# Reading the interface of a minibinder for an SPW repeat-containing protein

The starting design is an 81-residue helical minibinder that lays its long first helix across an SPW repeat-containing protein from Alphaproteobacteria, with its second helix touching one edge of the site.

Target sequence: MNIKLLCRINGVWVALNGLSAFIMPDMWFEMAGYTGSPAAYAAAQGFGVAAIALGLISWRSVDIAGEAINSYGQLFGIVWTLFILLTLYQMMTGLFTGPPAYFNLIAGLILASAFFYYSRKTE

Starting binder: SLEQERDLTSAAIVAITALKEKAIWDRAMYIDFHNDPKNSKETQARSKKAAKVMTKVIEAAQSIIDGLKEKRSSLEALIAS

Folding the sequences together gives this model.
């Protein structure tokens, strides 16, 4: 594992999550037992486009960053940290509880930790 | 290089935009939960408060995006000079 491979993996992962939000926004509301509104579906699709763009940037960083690749890794570590903070807030409000919330928290912790660890190496 | 810093700033804009859009999505869900009469009064009140918090998160993210766009414009001017 190195920072370039991590950026490629992260790119695919984030883009797939973005595609899911764009194609199947109602999936998340089914987990909470509520029917989403048109506004909520549109918001999910807005996130979907933004996440696809972020995934593309992460994937492409391997080819475009050159010497800056570790700075991209630190950026993505910060981004995952912010997503962890959002997940924790959702858990505090009771919206996101149980195994799905723990899965999101664990996935974010792994990715944030990996980016901070591997962005300190130049192999 | 100035080009690499400009490109990293662009990547940061994309990344913070994704976070802003996530907060917009969360806010929309909290508004739905607040408006759903099947939810308890406590859930409706927590959802209203959470939506207000998400509004502040969205505003903070937009402020960061605006600052990054200004930085990118300055870098583009330096590159062109």

Early in helix 1, the binder's Leu8, Ala11 and Ala12 cover the target's Ser71, Tyr72 and Leu75. Midway along, binder Trp25 sits among the target's Ala21, Trp28, Ala43, Ala44 and Phe47. The far end reaches the target loops bearing Ser37 and Leu95, while helix 2 leans on target Tyr89.

All structures and binding effects described here come from a prediction model, not from experiments. Mutations are always in the binder, and each step is compared with the best design so far.

## Along the first helix

Step 1 combines A12I, I16T and Y30H. On the target, Ala12 touches Leu75, Ile16 only grazes Leu82, and Tyr30 rests against Leu95. The variant is more likely to bind, by the model, and all three mutations are carried forward.

Ile12 keeps target Leu75, Thr16 has no lasting partner, and His30 meets target Thr93 as well as Leu95. Nearby, binder Asp26, Met29 and Arg46 gain packing against target Gln90, Leu95 and Thr93 respectively, though binder Leu19 loses target Val79. A closer fit around Thr93 and Leu95 may explain the gain, but this step cannot credit any one mutation.

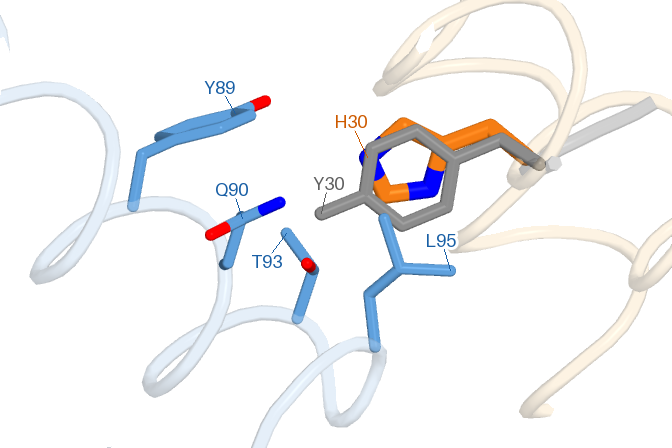
Y30H beside target Tyr89, Gln90, Thr93 and Leu95, with the old side chain gray, the new one orange and target residues blue. Only one of the repeated predictions is pictured each time, with dashes for its possible hydrogen bonds; some don't hold up in repeat predictions, and the text doesn't count them.

Step 2 makes K22Q in the middle of helix 1, where the lysine lies against target Phe47 and Leu86. This is predicted to be very harmful, and the model can no longer place the binder reliably. Lysine's long hydrocarbon stem probably serves as a hydrophobic surface here, which the shorter glutamine, with its polar amide, replaces poorly.

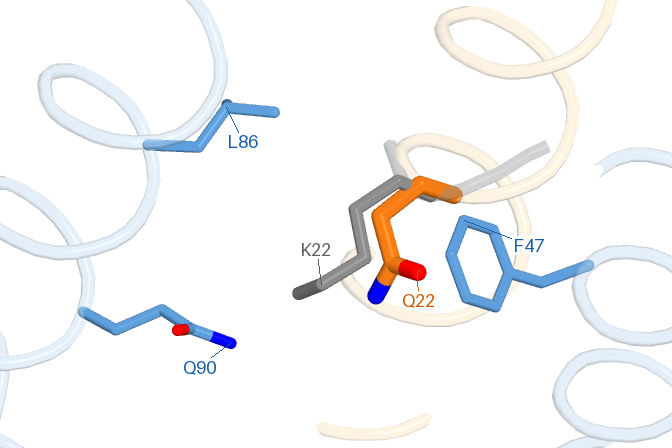
K22Q overlaid on the earlier pose, with target Phe47, Leu86 and Gln90.

Step 3 brings Q4A, A11S and D32I. Gln4 hydrogen-bonds to the backbone of target Ala65, Ala11 touches target Tyr72, and Asp32 hydrogen-bonds to both side chain and backbone of target Ser37. The model finds binding far less likely and offers no dependable arrangement. Neither an alanine nor an isoleucine side chain can make those hydrogen bonds, a plausible cause, although the serine could contribute too.

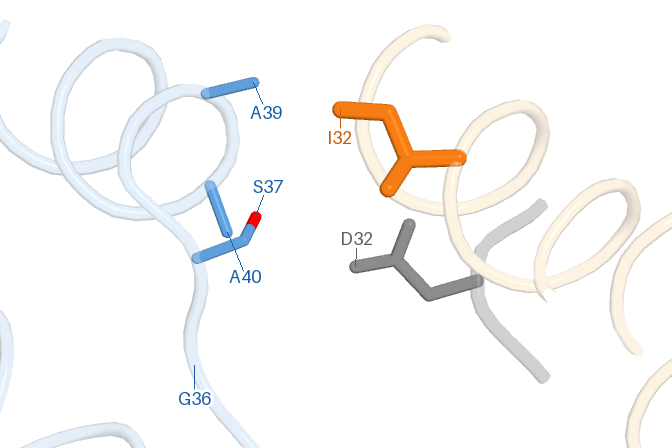
D32I near target Gly36, Ser37, Ala39 and Ala40.

In step 4, A28S adds a hydroxyl to an alanine facing target Ala40. The predicted harm is large, with no trustworthy complex to inspect. Facing alanines let helices approach closely, so there may be neither room nor a hydrogen-bond partner for the hydroxyl.

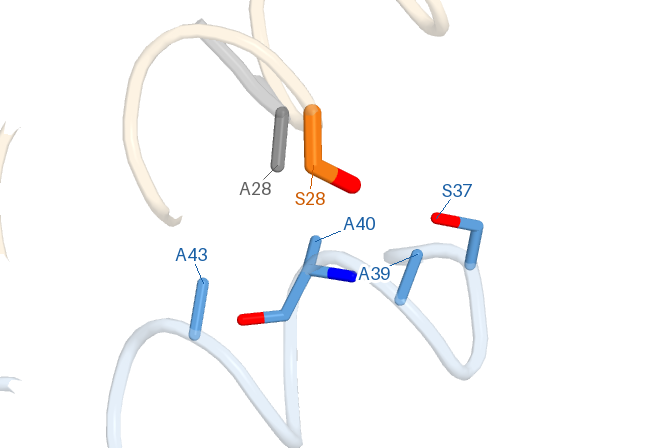
A28S overlaid on the earlier pose, near target Ser37, Ala39, Ala40 and Ala43.

Step 5 groups A11G, A15K and V53L, at residues that touch target Tyr72, Leu75 and Tyr89 respectively. By the model, this variant is much less likely to bind, and its placement is uncertain. Glycine may loosen the helix, and lysine may push a charge against a nonpolar surface, but the effects cannot be separated.

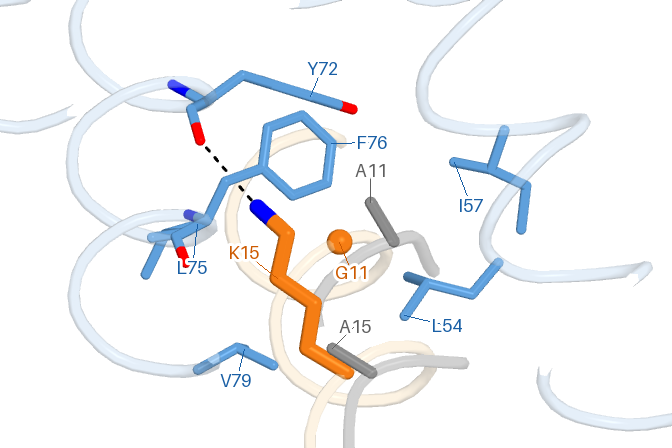
A15K and A11G among target Leu54, Ile57, Tyr72, Leu75, Phe76 and Val79.

Step 6, D32E, lengthens the aspartate bonded to target Ser37 by one carbon. It is predicted to be strongly harmful, leaving no convincing bound structure. Since the charge is unchanged, the likely issue is reach: glutamate would carry its carboxylate past the spot where the loop offers hydrogen bonds.

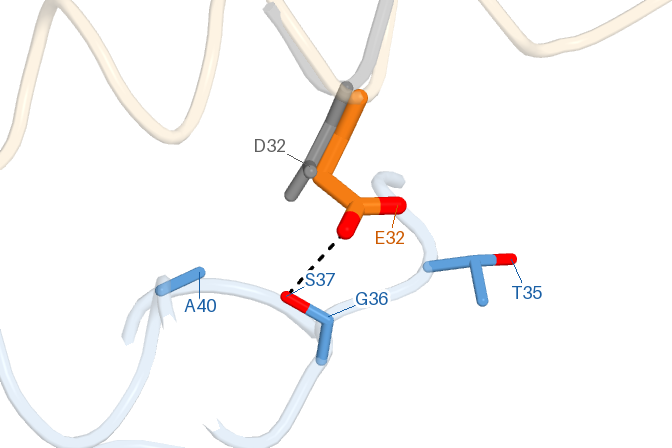
D32E beside target Thr35, Gly36, Ser37 and Ala40.

## The target's Leu82 patch and Ser37 loop

Step 7 is L19F, at a leucine contacting target Leu82 and Phe83. The mutation is predicted to be helpful and joins the best design so far. Phe19 keeps target Leu82 and trades Phe83 for Leu86, while binder Ala50 gains contact with target Thr93. The broad, rigid ring presumably covers this hydrophobic patch better.

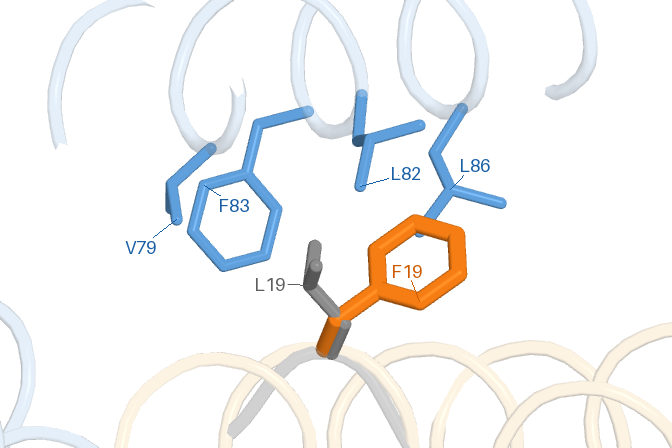
L19F against target Val79, Leu82, Phe83 and Leu86.

Step 8 tries D32F. In the current design, Asp32 touches and hydrogen-bonds to target Tyr34 as well as Ser37. Binding becomes far less likely, according to the model, which settles on no clear pose. A phenyl ring cannot replace those bonds and may also crowd the loop.

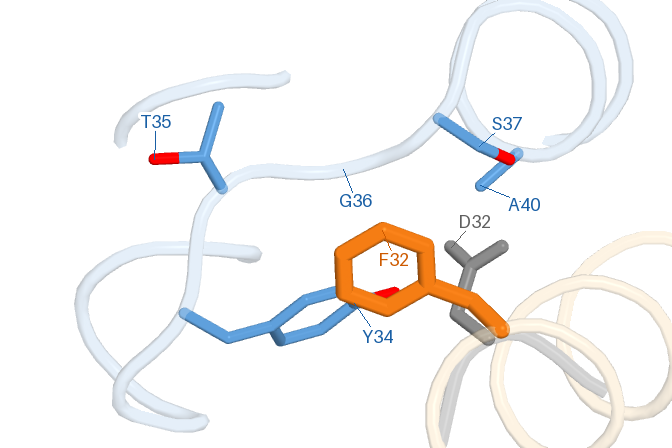
D32F overlaid on the earlier pose, with target Tyr34, Thr35, Gly36, Ser37 and Ala40.

Step 9, F19M, replaces the ring lying on target Leu82 and Leu86. The prediction is that this is very harmful, and no reliable contacts emerge. Both leucine and phenylalanine support a modelled complex, so hydrophobicity alone seems insufficient. A slender, flexible methionine may fill the patch less well than a branched or flat side chain.

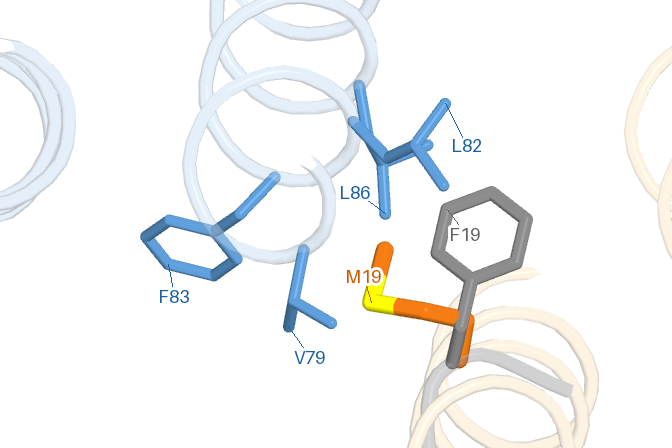
F19M beside target Val79, Leu82, Phe83 and Leu86.

## The second helix and the nonpolar face of the first

Step 10 puts A50P into helix 2, where the alanine meets target Tyr89 and Thr93. The model rates the variant less likely to bind. Pro50 keeps both partners, but binder Arg46 loses its packing and hydrogen bond with target Thr93. Binder His30 gains a hydrogen bond to that threonine, and binder Phe33 exchanges target Tyr34 for Gly94. Proline lacks the backbone NH that a helix uses, so it may distort the turn holding Arg46.

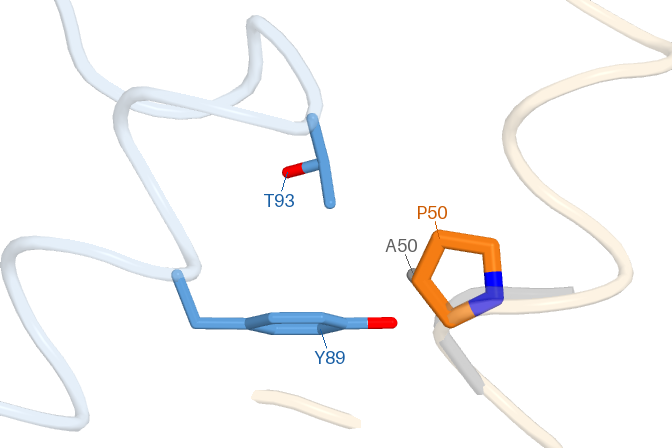
A50P next to target Tyr89 and Thr93.

In step 11, L8D changes the leucine covering target Ser71 and Tyr72. This is predicted to do serious harm, and the binder's position becomes unclear. A short, charged aspartate probably gives up the packing against the tyrosine ring and is costly to shield from water.

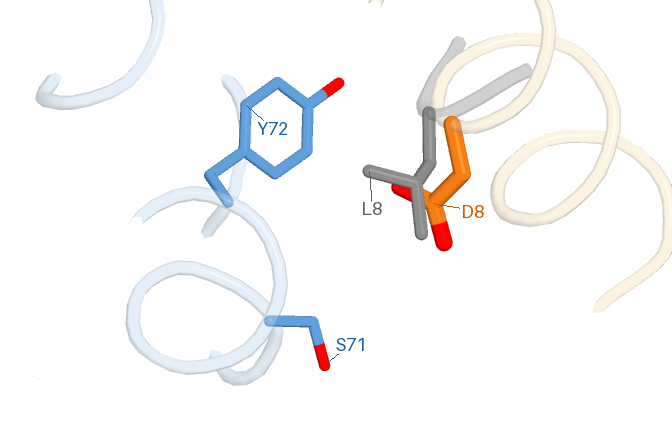
L8D next to target Ser71 and Tyr72.

Step 12 makes A15V, at an alanine touching target Leu75. The change is predicted to be harmful. Val15 reaches target Phe76 and Val79 in addition to Leu75, while binder Trp25 loses target Ala21. Extra contacts need not mean a better fit: the branched side chain may prop the helix away from the target, and valine also suits helices less well than alanine.

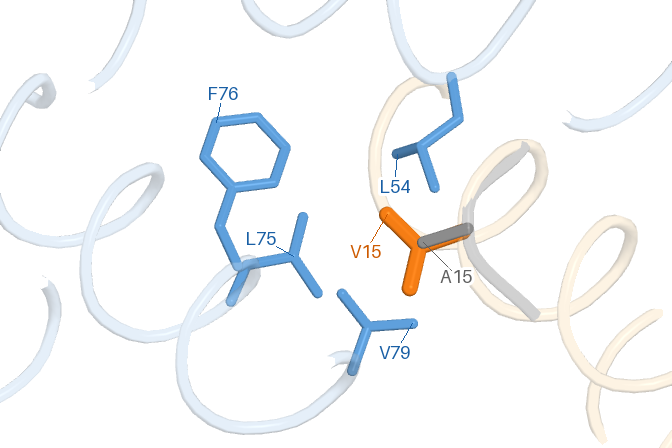
A15V among target Leu54, Leu75, Phe76 and Val79.

Step 13 combines A18E, F19K and E21K. Ala18 sits against target Ala50 and Leu54, Phe19 against target Leu82 and Leu86, and Glu21 along target Gly46, Phe47 and Ala50. The result is far less likely to bind, by the model, with no credible docked structure. New charges at positions 18 and 19 would face nonpolar surfaces, a likely problem, though the charge reversal at 21 may also matter.

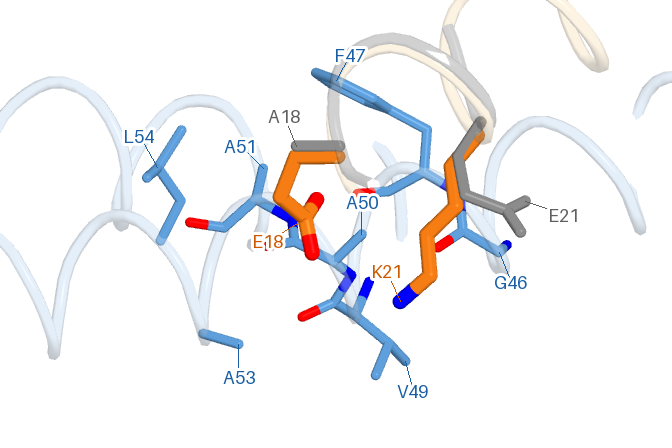
A18E and E21K overlaid on the earlier pose, near target Gly46, Phe47, Ala50 and Leu54.

## The aromatic pocket and its surroundings

Step 14 makes F19L, W25F and A50G. Phe19 covers target Leu82 and Leu86, and binder Ala50 touches target Tyr89 and Thr93. Trp25 fills the pocket formed by target Ala21, Trp28, Phe29, Ala43, Ala44 and Phe47. Together the mutations are predicted to be harmful.

Phe25 no longer reaches target Ala21 or Trp28, Leu19 retains only target Leu82, and Gly50 just brushes target Tyr89. Binder Arg46 lets go of target Thr93, although binder His30 gains a hydrogen bond to it and a contact with Tyr89. Each smaller side chain gives up some packing, so the cost may be shared.

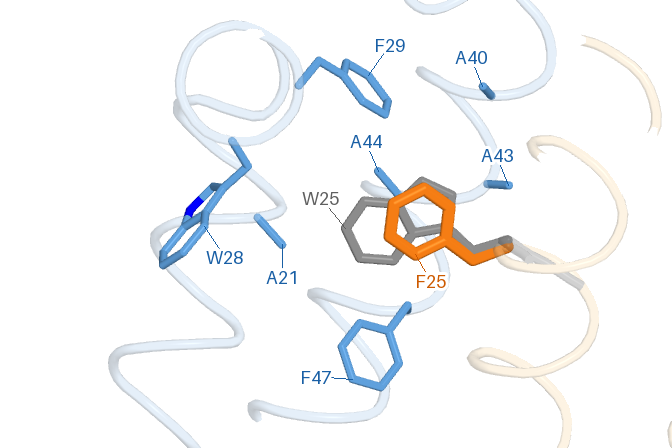
W25F among target Ala21, Trp28, Phe29, Ala43, Ala44 and Phe47.

Step 15, H30Y, restores the starting tyrosine where histidine contacts target Thr93 and Leu95. The model judges binding much less likely. Of those partners, Tyr30 keeps only Leu95. Binder Ala15, Lys22 and Asp26 lose packing with target Leu75, Leu86 and Gln90 respectively, while binder Leu8 picks up Leu75. This isolates position 30 and suggests that Y30H contributed in step 1, perhaps because the bulkier tyrosine ring misses Thr93 and shifts the helix.

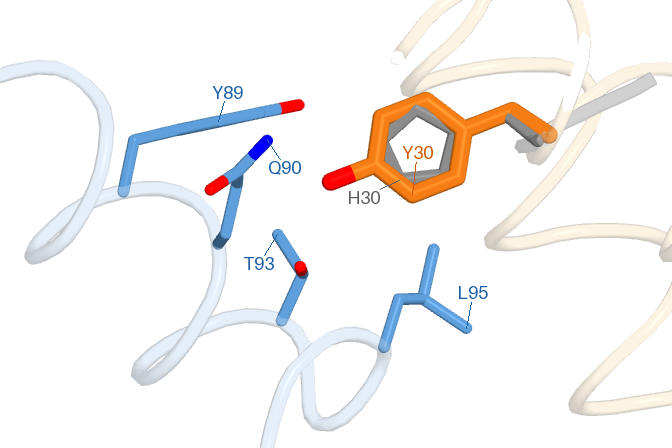
H30Y beside target Tyr89, Gln90, Thr93 and Leu95.

Step 16 joins I12Y, F19L and V53L. Ile12 touches target Leu75, Phe19 spans target Leu82 and Leu86, and Val53 meets target Tyr89. The set is predicted to be harmless but brings no clear gain, so it is not kept. Tyr12 and Leu53 retain the same partners, Leu19 loses target Leu86, and binder Ala50 loses target Thr93. Given step 7, the larger residues at 12 or 53 may offset the missing ring, though the contacts do not show how.

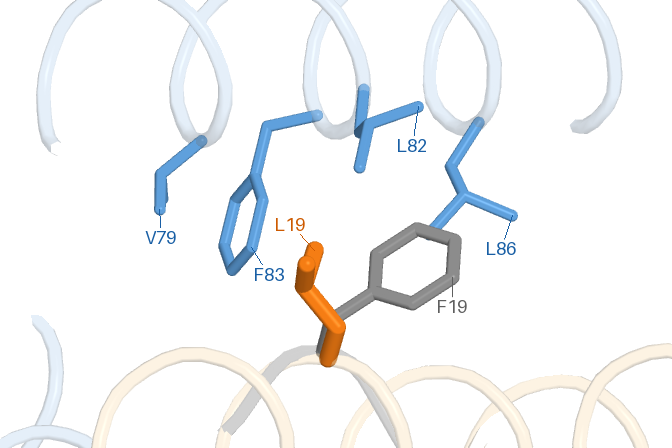
F19L near target Val79, Leu82, Phe83 and Leu86.

Step 17 tries H30R, again at the histidine beside target Thr93 and Leu95. By the model, binding is about as likely as before, and histidine stays. Arg30 hydrogen-bonds to Thr93 and rests on Leu95, while binder Asp26 and Ala50 lose packing with target Gln90 and Thr93 respectively. Histidine and arginine both engage Thr93 where tyrosine does not, which may be what matters here.

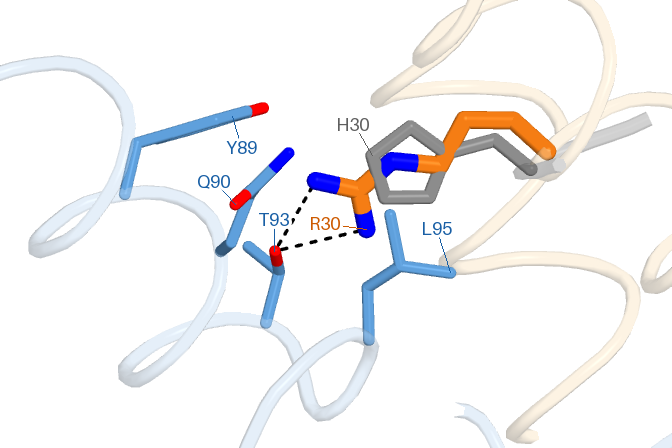
H30R beside target Tyr89, Gln90, Thr93 and Leu95.

Step 18 is D32W, replacing the aspartate bonded to target Tyr34 and Ser37. It is predicted to be severely harmful and yields no well-defined complex. Isoleucine, glutamate and phenylalanine variants fare similarly, which points to a need for a short side chain with precisely placed hydrogen-bond acceptors.

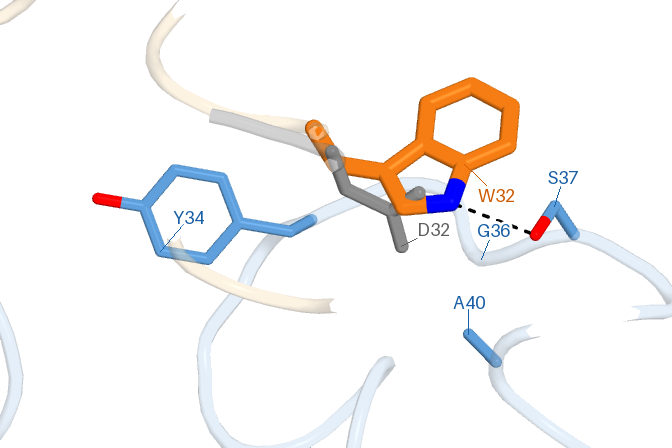
D32W near target Tyr34, Gly36, Ser37 and Ala40.

Step 19 combines A15V, E21H and M29V. Ala15 touches target Leu75, Glu21 runs along target Gly46, Phe47 and Ala50, and Met29 lies among target Phe29, Tyr34 and Leu95. The model makes this variant far less likely to bind.

His21 and Val29 keep those partners, and Val15 adds target Leu54 and Val79. However, binder Trp25 loses target Ala21, as it does with A15V alone, and binder Asp32 loses its hydrogen bond and packing with target Tyr34. The two valines may disturb how the helix sits, but no single mutation can be blamed for the size of the drop.

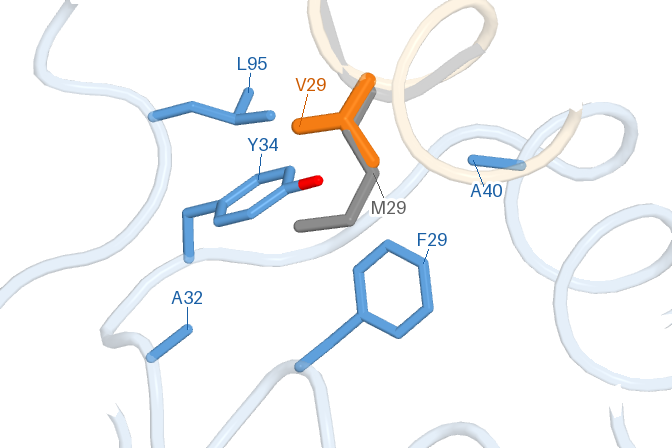
M29V among target Phe29, Ala32, Tyr34, Ala40 and Leu95.

## The interface as a whole

The best design overall comes from step 7 and carries A12I, I16T, L19F and Y30H. The model finds it more likely to bind than the starting design and is confident about its interface.

Final binder: SLEQERDLTSAIIVATTAFKEKAIWDRAMHIDFHNDPKNSKETQARSKKAAKVMTKVIEAAQSIIDGLKEKRSSLEALIAS

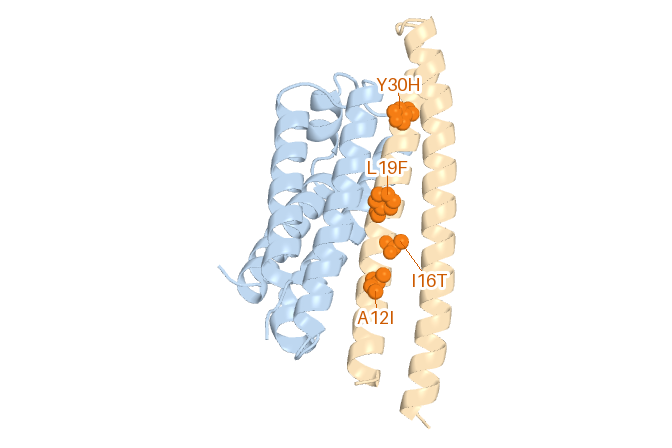
The whole final complex, with the target pale blue, the binder pale orange and side chains that differ from the start as orange spheres.

The predictions favor a long helix with a closely fitted, mostly nonpolar face. On the binder, that means a hydrophobic Leu8, an aromatic ring at 19 over target Leu82 and Leu86, and the long stem of Lys22 against target Phe47. Trp25 fills the aromatic pocket more fully than phenylalanine, although that swap is seen only in combination. Between these larger residues, alanine is favored at 15 and 28, and probably at 11 and 18.

Near the target's loops, the model prefers binder Asp32 for its hydrogen bonds to target Tyr34 and Ser37, and histidine or arginine at 30 to engage target Thr93. Alanine at binder position 50 appears to keep helix 2 and Arg46 seated there too. Binder positions 12 and 53 seem to accept larger side chains.

The changes to avoid, by these predictions, are new charges on the nonpolar face, larger residues at the close-packed alanines 15 and 28, methionine at 19, glutamine at 22, tyrosine at 30, proline at 50, and replacing Asp32, even with glutamate.